Side-chain swaps in a nanobody directed at a Mycobacteriales N-acetyltransferase

The starting design was a nanobody modelled with its CDR3 loop lying along a strand of the target, an N-acetyltransferase from Mycobacteriales. Every structure and binding outcome here came from computation, not experiment.

Target sequence: MSTGDTGDTRRPEATGRDEDLTVIHDTDRGSFVLEVDGEVAGHADYVQLGDIRDFNHTVIDPSYRGRGLSAPLIATALDATRAEGYGVVPSCSAVEGFMAKNPSYTDLVR

Starting nanobody: QLQLVESGGGLVQAGGSLRLSCTASGRTDLVGWFRQGPGKEREFVARIHVKTGKTYYADSVKGRFTISRDNAKNTLYLQMNSLKSEDTAVYYCAAYERVGGPGLFLLTSWGKGTRVTVSS

The predicted pose of the binder on its target:
Amino acid sequence: MSTGDTGDTRRPEATGRDEDLTVIHDTDRGSFVLEVDGEVAGHADYVQLGDIRDFNHTVIDPSYRGRGLSAPLIATALDATRAEGYGVVPSCSAVEGFMAKNPSYTDLVR
Amino acid sequence: QLQLVESGGGLVQAGGSLRLSCTASGRTDLVGWFRQGPGKEREFVARIHVKTGKTYYADSVKGRFTISRDNAKNTLYLQMNSLKSEDTAVYYCAAYERVGGPGLFLLTSWGKGTRVTVSS
């Protein structure tokens, strides 16, 4: 608690350290890349099919697993996709599972 | 649309110093620097929280580079000391928007870059 509450994004750990989660959208590769304090921690990949993003691969690097980091990564990717006016196909199990737990995103499914 | 304009790049001898500047057209919460060296992917250099002043550095620059900000001028600085040839790159200013809860940011804006060349 002395490090402060870093958010309601379901940050996965209380290590006594205040870590920033940053996401970079690599449109050329079709990927949202998650970093923890500047170190790459994972990515959510999609194939752009017209006005639909088919999210087909999600990776959290092994050293970052167990912290719940897929949730903020996927949420950020889906929020950005909604803001751009695109629909979603949740082909990977991580995105499908996230949407099952967060049904407010199911309106994106095409 | 937030505009970011970098300046201060140039040619400098190894061991020398250079200060980069970035002026932003609007408010930001988290801003920083990336760089892209010849034939390399763009990589993180440093970032700073605007309100708290908390800073983060890539290991490769820690102890040599200092990020700072003049809030009155809405200007971000990168002081680069003890420059090495591997610091040769185009340096980009970048800004993030807070998304979701605290501590979660999406990079939304890039500057056009300023070139730094470190000669032996």

Numbering is sequential along each chain and follows no antibody scheme. Binder Gly103, Phe105 and Leu107 made backbone hydrogen bonds with target Leu21 and Val23, while binder Leu104 and Leu106 bridged that strand and a helix bearing target Pro72 and Thr76. Binder His49 and Tyr56 hydrogen-bonded to target Asp20, and binder Glu41 and Arg47 formed salt bridges with target Arg29 and Glu35, respectively. Each trial altered the incumbent, the best binder so far.

Trial 1, Leu106→Glu, weakened predicted binding. Leucine had rested against target Val23 and Thr76. In a different pose, the glutamate met target His25 and lay near the like charge of target Glu84. A carboxylate was probably a poor fit for the largely nonpolar original site.

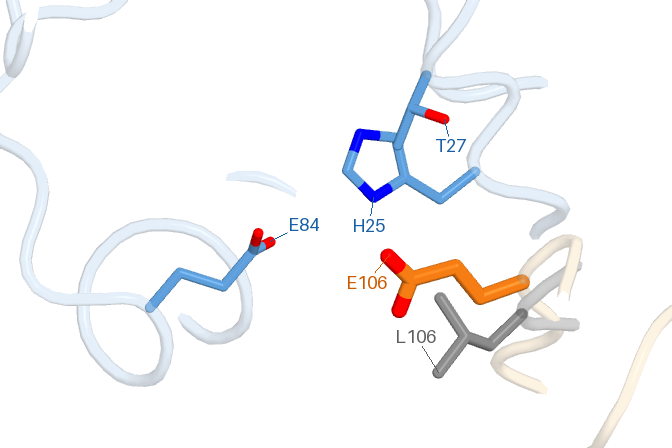
Leu106→Glu, with the old binder overlaid on the new pose, the old side chain gray, the new one orange, and target His25, Thr27 and Glu84 blue. Dashes in these pictures mark polar contacts in a single prediction; the text goes by what most predictions agree on, which may be fewer bonds.

Trial 2, Leu30→Trp + Tyr96→Asp, ranked far lower. Leu30 had only grazed target Asp20 and Thr22, while Tyr96 had packed against that threonine. The variant could not be placed reliably. Added bulk or a new charge near an acidic strand could have been responsible.

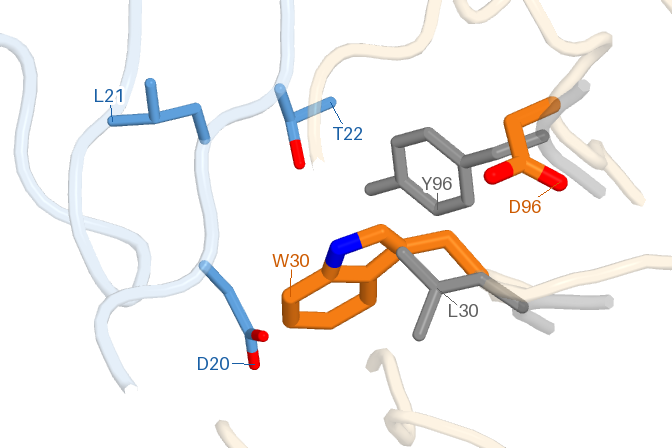
Leu30→Trp + Tyr96→Asp, with target Asp20, Leu21 and Thr22.

In trial 3, Leu104→Val lowered predicted affinity. Leucine had touched both target Leu21 and Pro72, but valine kept only the former. The shorter side chain apparently could not span strand and helix.

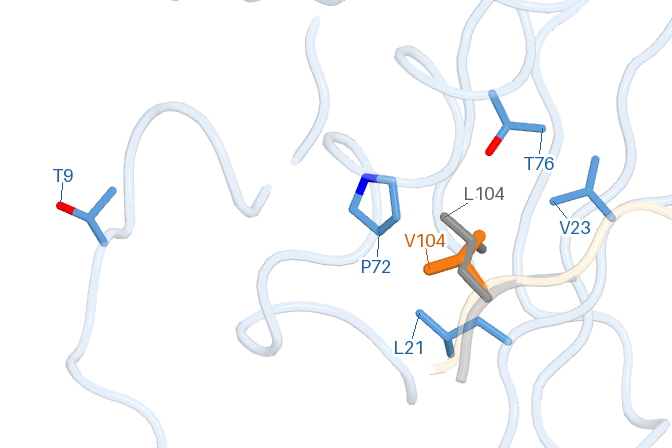
Leu104→Val, with target Leu21, Val23, Pro72 and Thr76.

Trial 4, Lys54→Arg + Pro102→Tyr, was disfavored by the calculation. Arginine kept lysine's hydrogen bond to the backbone of target Asp18, and tyrosine, replacing a barely engaged proline, reached target Pro72 and Ala75. The pose shifted, adding some contacts but breaking the hydrogen bonds from binder Gly103 to target Leu21 and from binder Tyr56 to target Asp20. Those losses may have outweighed the gains.

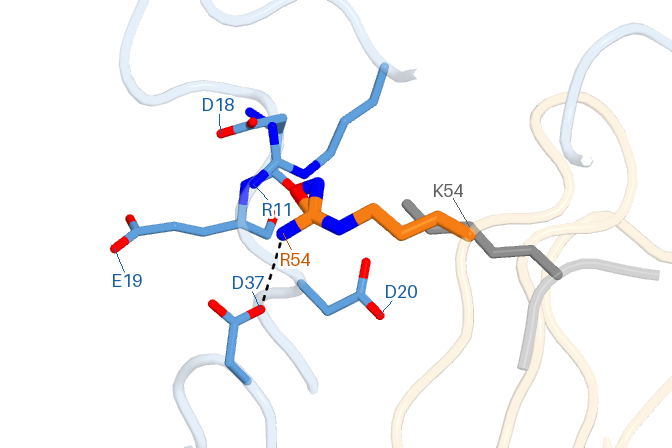
Lys54→Arg, with target Asp18, Glu19, Asp20 and Asp37.

With Lys54→Arg + Phe105→Leu, in trial 5, predicted binding was much weaker. No dependable pose emerged. The phenylalanine ring had lain over target Asp20 and Thr22, making its loss a plausible cause, although this trial did not separate the swaps.

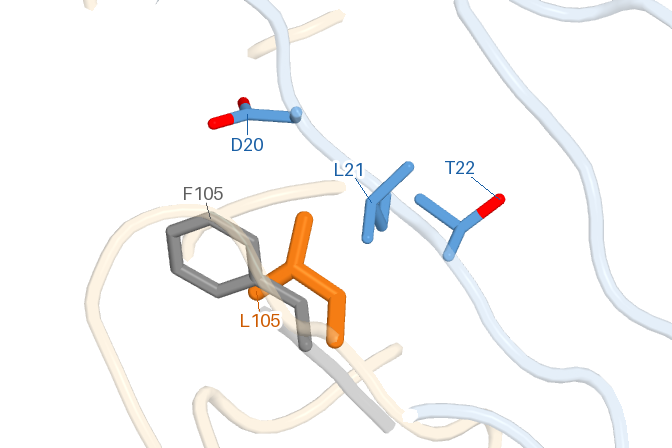
Phe105→Leu, with target Asp20, Leu21 and Thr22.

Trial 6, Gly100→His + Pro102→Ser, ranked lower. Position 100 had no lasting contact before or after, and serine, like proline, merely brushed the target. The pose shifted, again breaking the hydrogen bonds lost in trial 4. Glycine and proline both strongly influence backbone shape, so the loop itself may have changed.

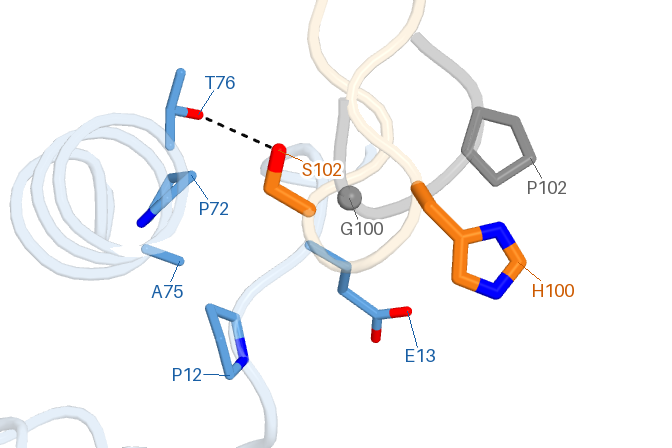
Gly100→His + Pro102→Ser, with the old binder overlaid on the new pose near target Pro12, Glu13, Pro72 and Thr76.

Trial 7, His49→Thr + Pro102→Tyr, was predicted to be strongly deleterious. It removed the histidine that bonded to target Asp20 along with the loop proline. Without a trustworthy pose, the contacts could not show which mattered more.

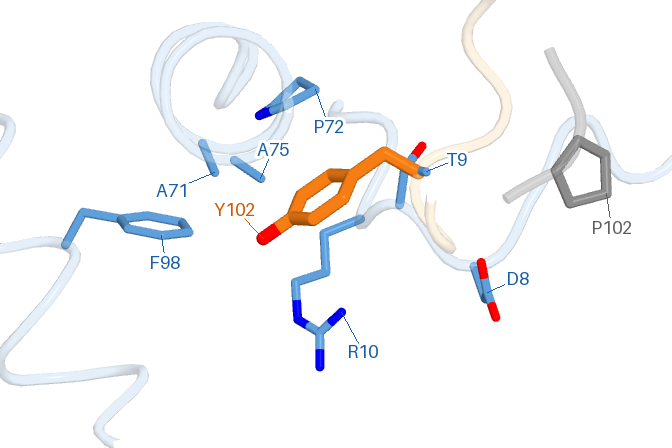
Pro102→Tyr, overlaid on the earlier pose near target Thr9, Ala71, Pro72 and Ala75.

In trial 8, Lys54→Arg + Tyr56→His raised predicted affinity and gave a new incumbent. Arginine retained the bond to the backbone of target Asp18 and added a salt bridge to target Asp20. Histidine gave up tyrosine's hydrogen bond to target Asp20 for one to the backbone of target Asp37. Binder Arg47 also switched its salt bridge from target Glu35 to Asp20. Gathering positive charge around that aspartate plausibly helped, but neither swap was tested alone.

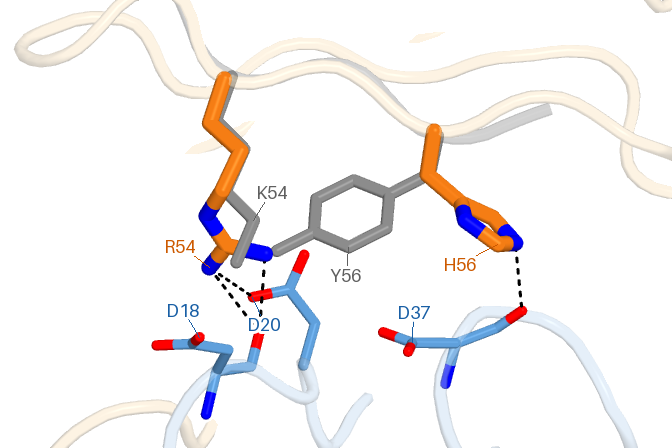
Lys54→Arg + Tyr56→His, with target Asp18, Asp20 and Asp37.

Trial 9, Leu104→Ile, ranked far lower. Leucine had fitted against target Leu21 and Pro72, whereas its isomer yielded no reliable pose. Isoleucine and valine both branch next to the backbone, suggesting that this site needed leucine's shape as well as its hydrophobicity.

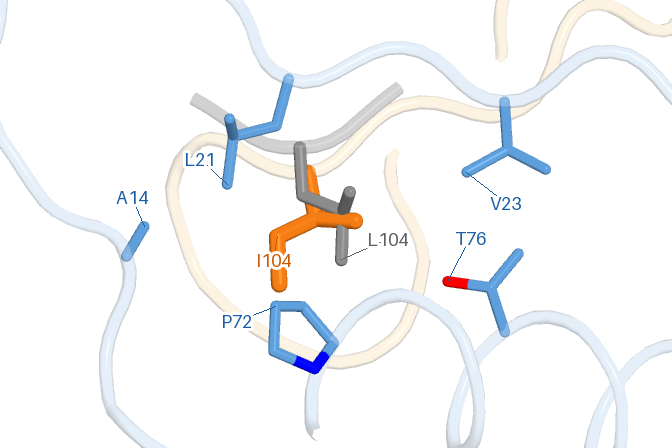
Leu104→Ile, with target Leu21, Val23, Pro72 and Thr76.

Trial 10, Tyr96→Phe, was favored by the calculation and carried forward. The ring kept its contact with target Thr22 and gained one with target Ile24. Shedding the hydroxyl probably let it settle against this nonpolar part of the strand.

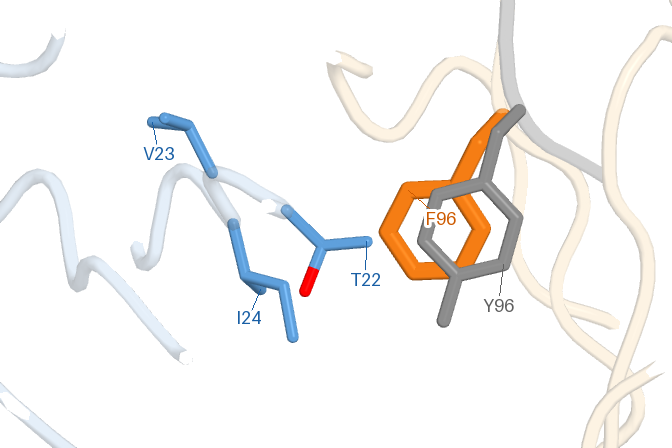
Tyr96→Phe, with target Thr22, Val23 and Ile24.

Trial 11, His49→Ile + Gly101→Pro, was predicted to be roughly neutral, and the incumbent stayed. Isoleucine leaned on target Asp20 where histidine had hydrogen-bonded, and position 101 still had no lasting contact. That hydrogen bond seemed dispensable, unless the proline masked its loss.

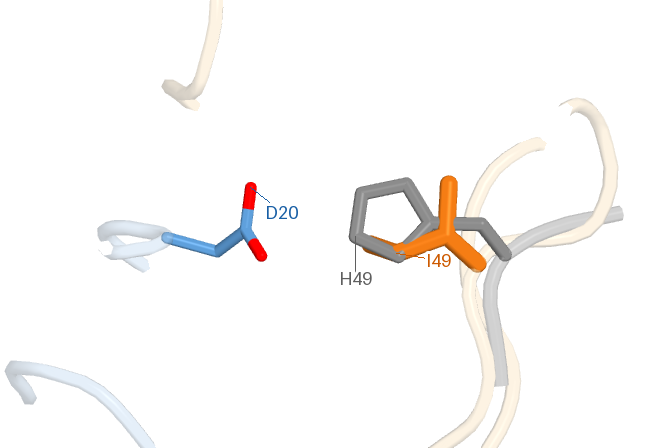
His49→Ile, with target Asp20.

In trial 12, Phe105→Leu alone made predicted binding much weaker. Leucine still touched target Asp20 and Thr22 and kept the backbone bonds to target Leu21 and Val23, so the contacts did not explain the drop. A broad, flat ring may simply have covered the strand better.

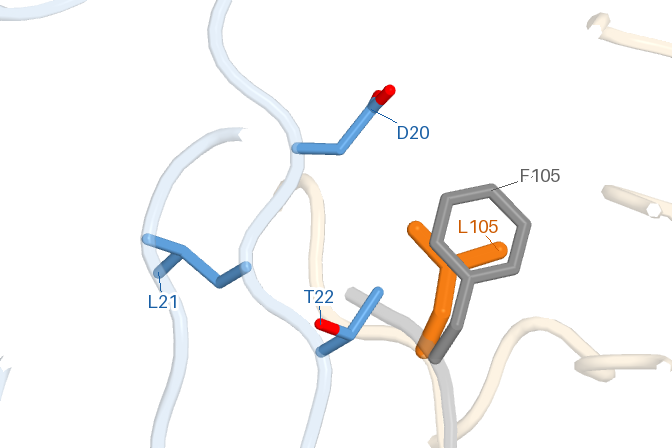
Phe105→Leu beside target Asp20, Leu21 and Thr22.

Trial 13, Arg54→Lys + Leu107→Ile, was strongly disfavored by the calculation. Lysine formed its salt bridge with target Asp18 instead of Asp20. Isoleucine still touched target Ile24 but lost the backbone bond to target Val23, and binder Phe96 parted from target Ile24. Disturbed strand pairing was a plausible cause, though either swap could have contributed.

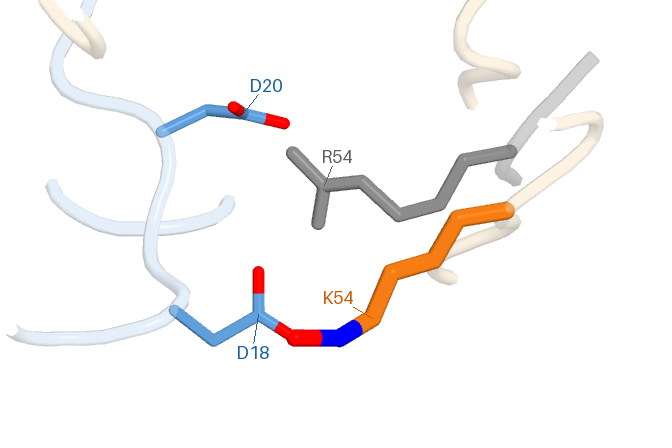
Arg54→Lys, with target Asp18 and Asp20.

For Pro102→Tyr + Phe105→Leu, in trial 14, predicted affinity was much lower. Tyrosine reached target Ala71, Pro72 and Ala75, where proline had made no lasting contact. However, position 105 lost touch with target Asp20, and binder Gly103 lost its backbone bond to target Leu21. The new packing apparently could not make up for losses along the strand.

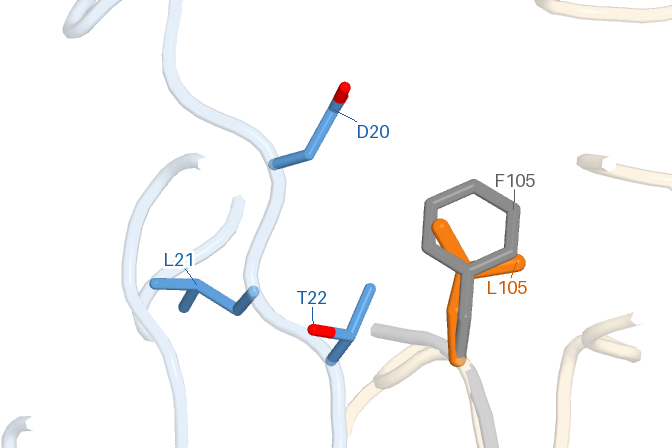
Phe105→Leu near target Asp20, Leu21 and Thr22.

Trial 15, Pro102→Tyr alone, ranked far lower. Neither residue held a steady contact, and the only change, binder Leu104 meeting target Val23, did not account for the result. Every variant lacking this proline had ranked lower, consistent with a role in shaping the loop.

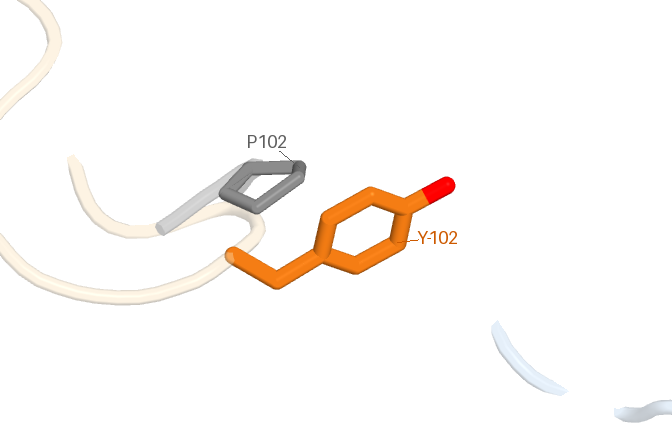
Pro102→Tyr, with no target residue near enough to draw.

In trial 16, Arg54→His + Val99→His was predicted to be beneficial, and the variant became the incumbent. Position 54 lost its contacts with target Asp18 and Asp20, and binder Phe105 left target Thr22. Where valine had only skimmed target Thr76, however, His99 packed against target Thr76 and Asp79 and hydrogen-bonded to the latter. This added hold on the helix may have outweighed the losses, although the swaps were not separated.

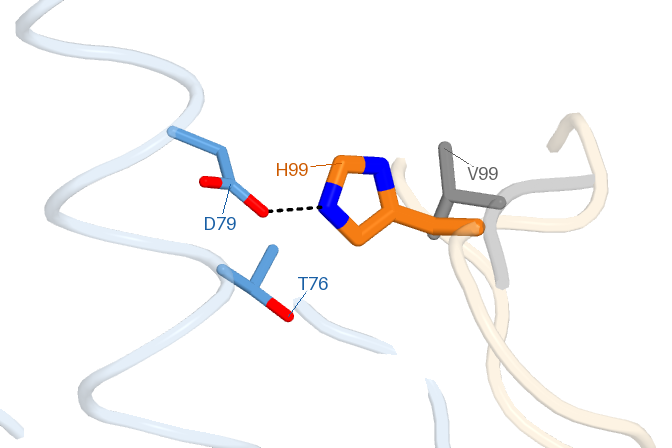
Val99→His, with target Thr76 and Asp79.

Trial 17, Phe105→Leu, sharply lowered predicted affinity. The variant had no credible pose. Although the incumbent's ring now packed only against target Asp20, it still appeared central to seating the loop.

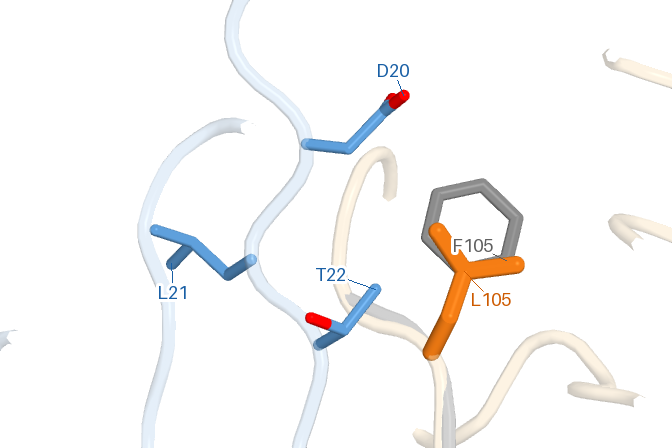
Phe105→Leu alongside target Asp20, Leu21 and Thr22.

Trial 18, Leu30→Gly + His99→Asp, was predicted to be highly deleterious. No pose could be assigned with confidence. Aspartate would have faced the like charge of target Asp79, histidine's former partner, and glycine may have loosened the binder near target Asp20 and Thr22. Either could explain the result.

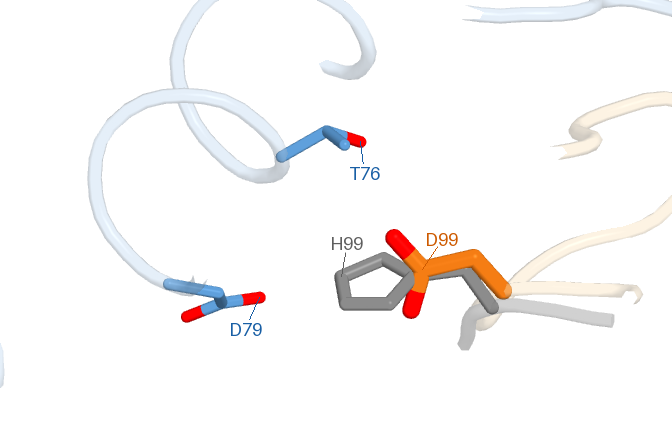
His99→Asp, overlaid on the earlier pose near target Thr76 and Asp79.

The best design overall came from trial 16. It carried Lys54→His + Tyr56→His + Tyr96→Phe + Val99→His, ranked far higher than the start, and had a confidently predicted interface.

Final nanobody: QLQLVESGGGLVQAGGSLRLSCTASGRTDLVGWFRQGPGKEREFVARIHVKTGHTHYADSVKGRFTISRDNAKNTLYLQMNSLKSEDTAVYYCAAFERHGGPGLFLLTSWGKGTRVTVSS

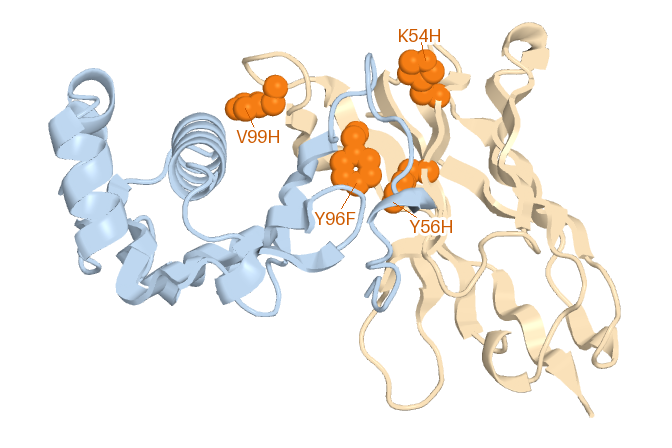
The final complex, with the target pale blue, the binder pale orange, and side chains that differ from the start as orange spheres.

Against this target, the predictions favored a binder whose Gly103, Phe105 and Leu107 paired through the backbone with target Leu21 and Val23. They favored an aromatic ring at binder position 105, leucines at 104 and 106 between strand and helix, and proline at 102, probably for loop shape. Phenylalanine at binder position 96 suited target Thr22 and Ile24 better than tyrosine.

Around that core, the favored designs met the target's acidic residues with hydrogen-bond donors or positive charge: binder Arg47 and His49 at target Asp20, binder His56 at target Asp37, and binder His99 at target Asp79. The evidence for these histidines came only from paired swaps, and binder positions 49 and 54 appeared to allow some variation. The predictions disfavored leucine at binder position 105, valine or isoleucine at 104, tyrosine at 102 and glutamate at 106, and, less certainly, isoleucine at 107 and aspartate at 96 or 99.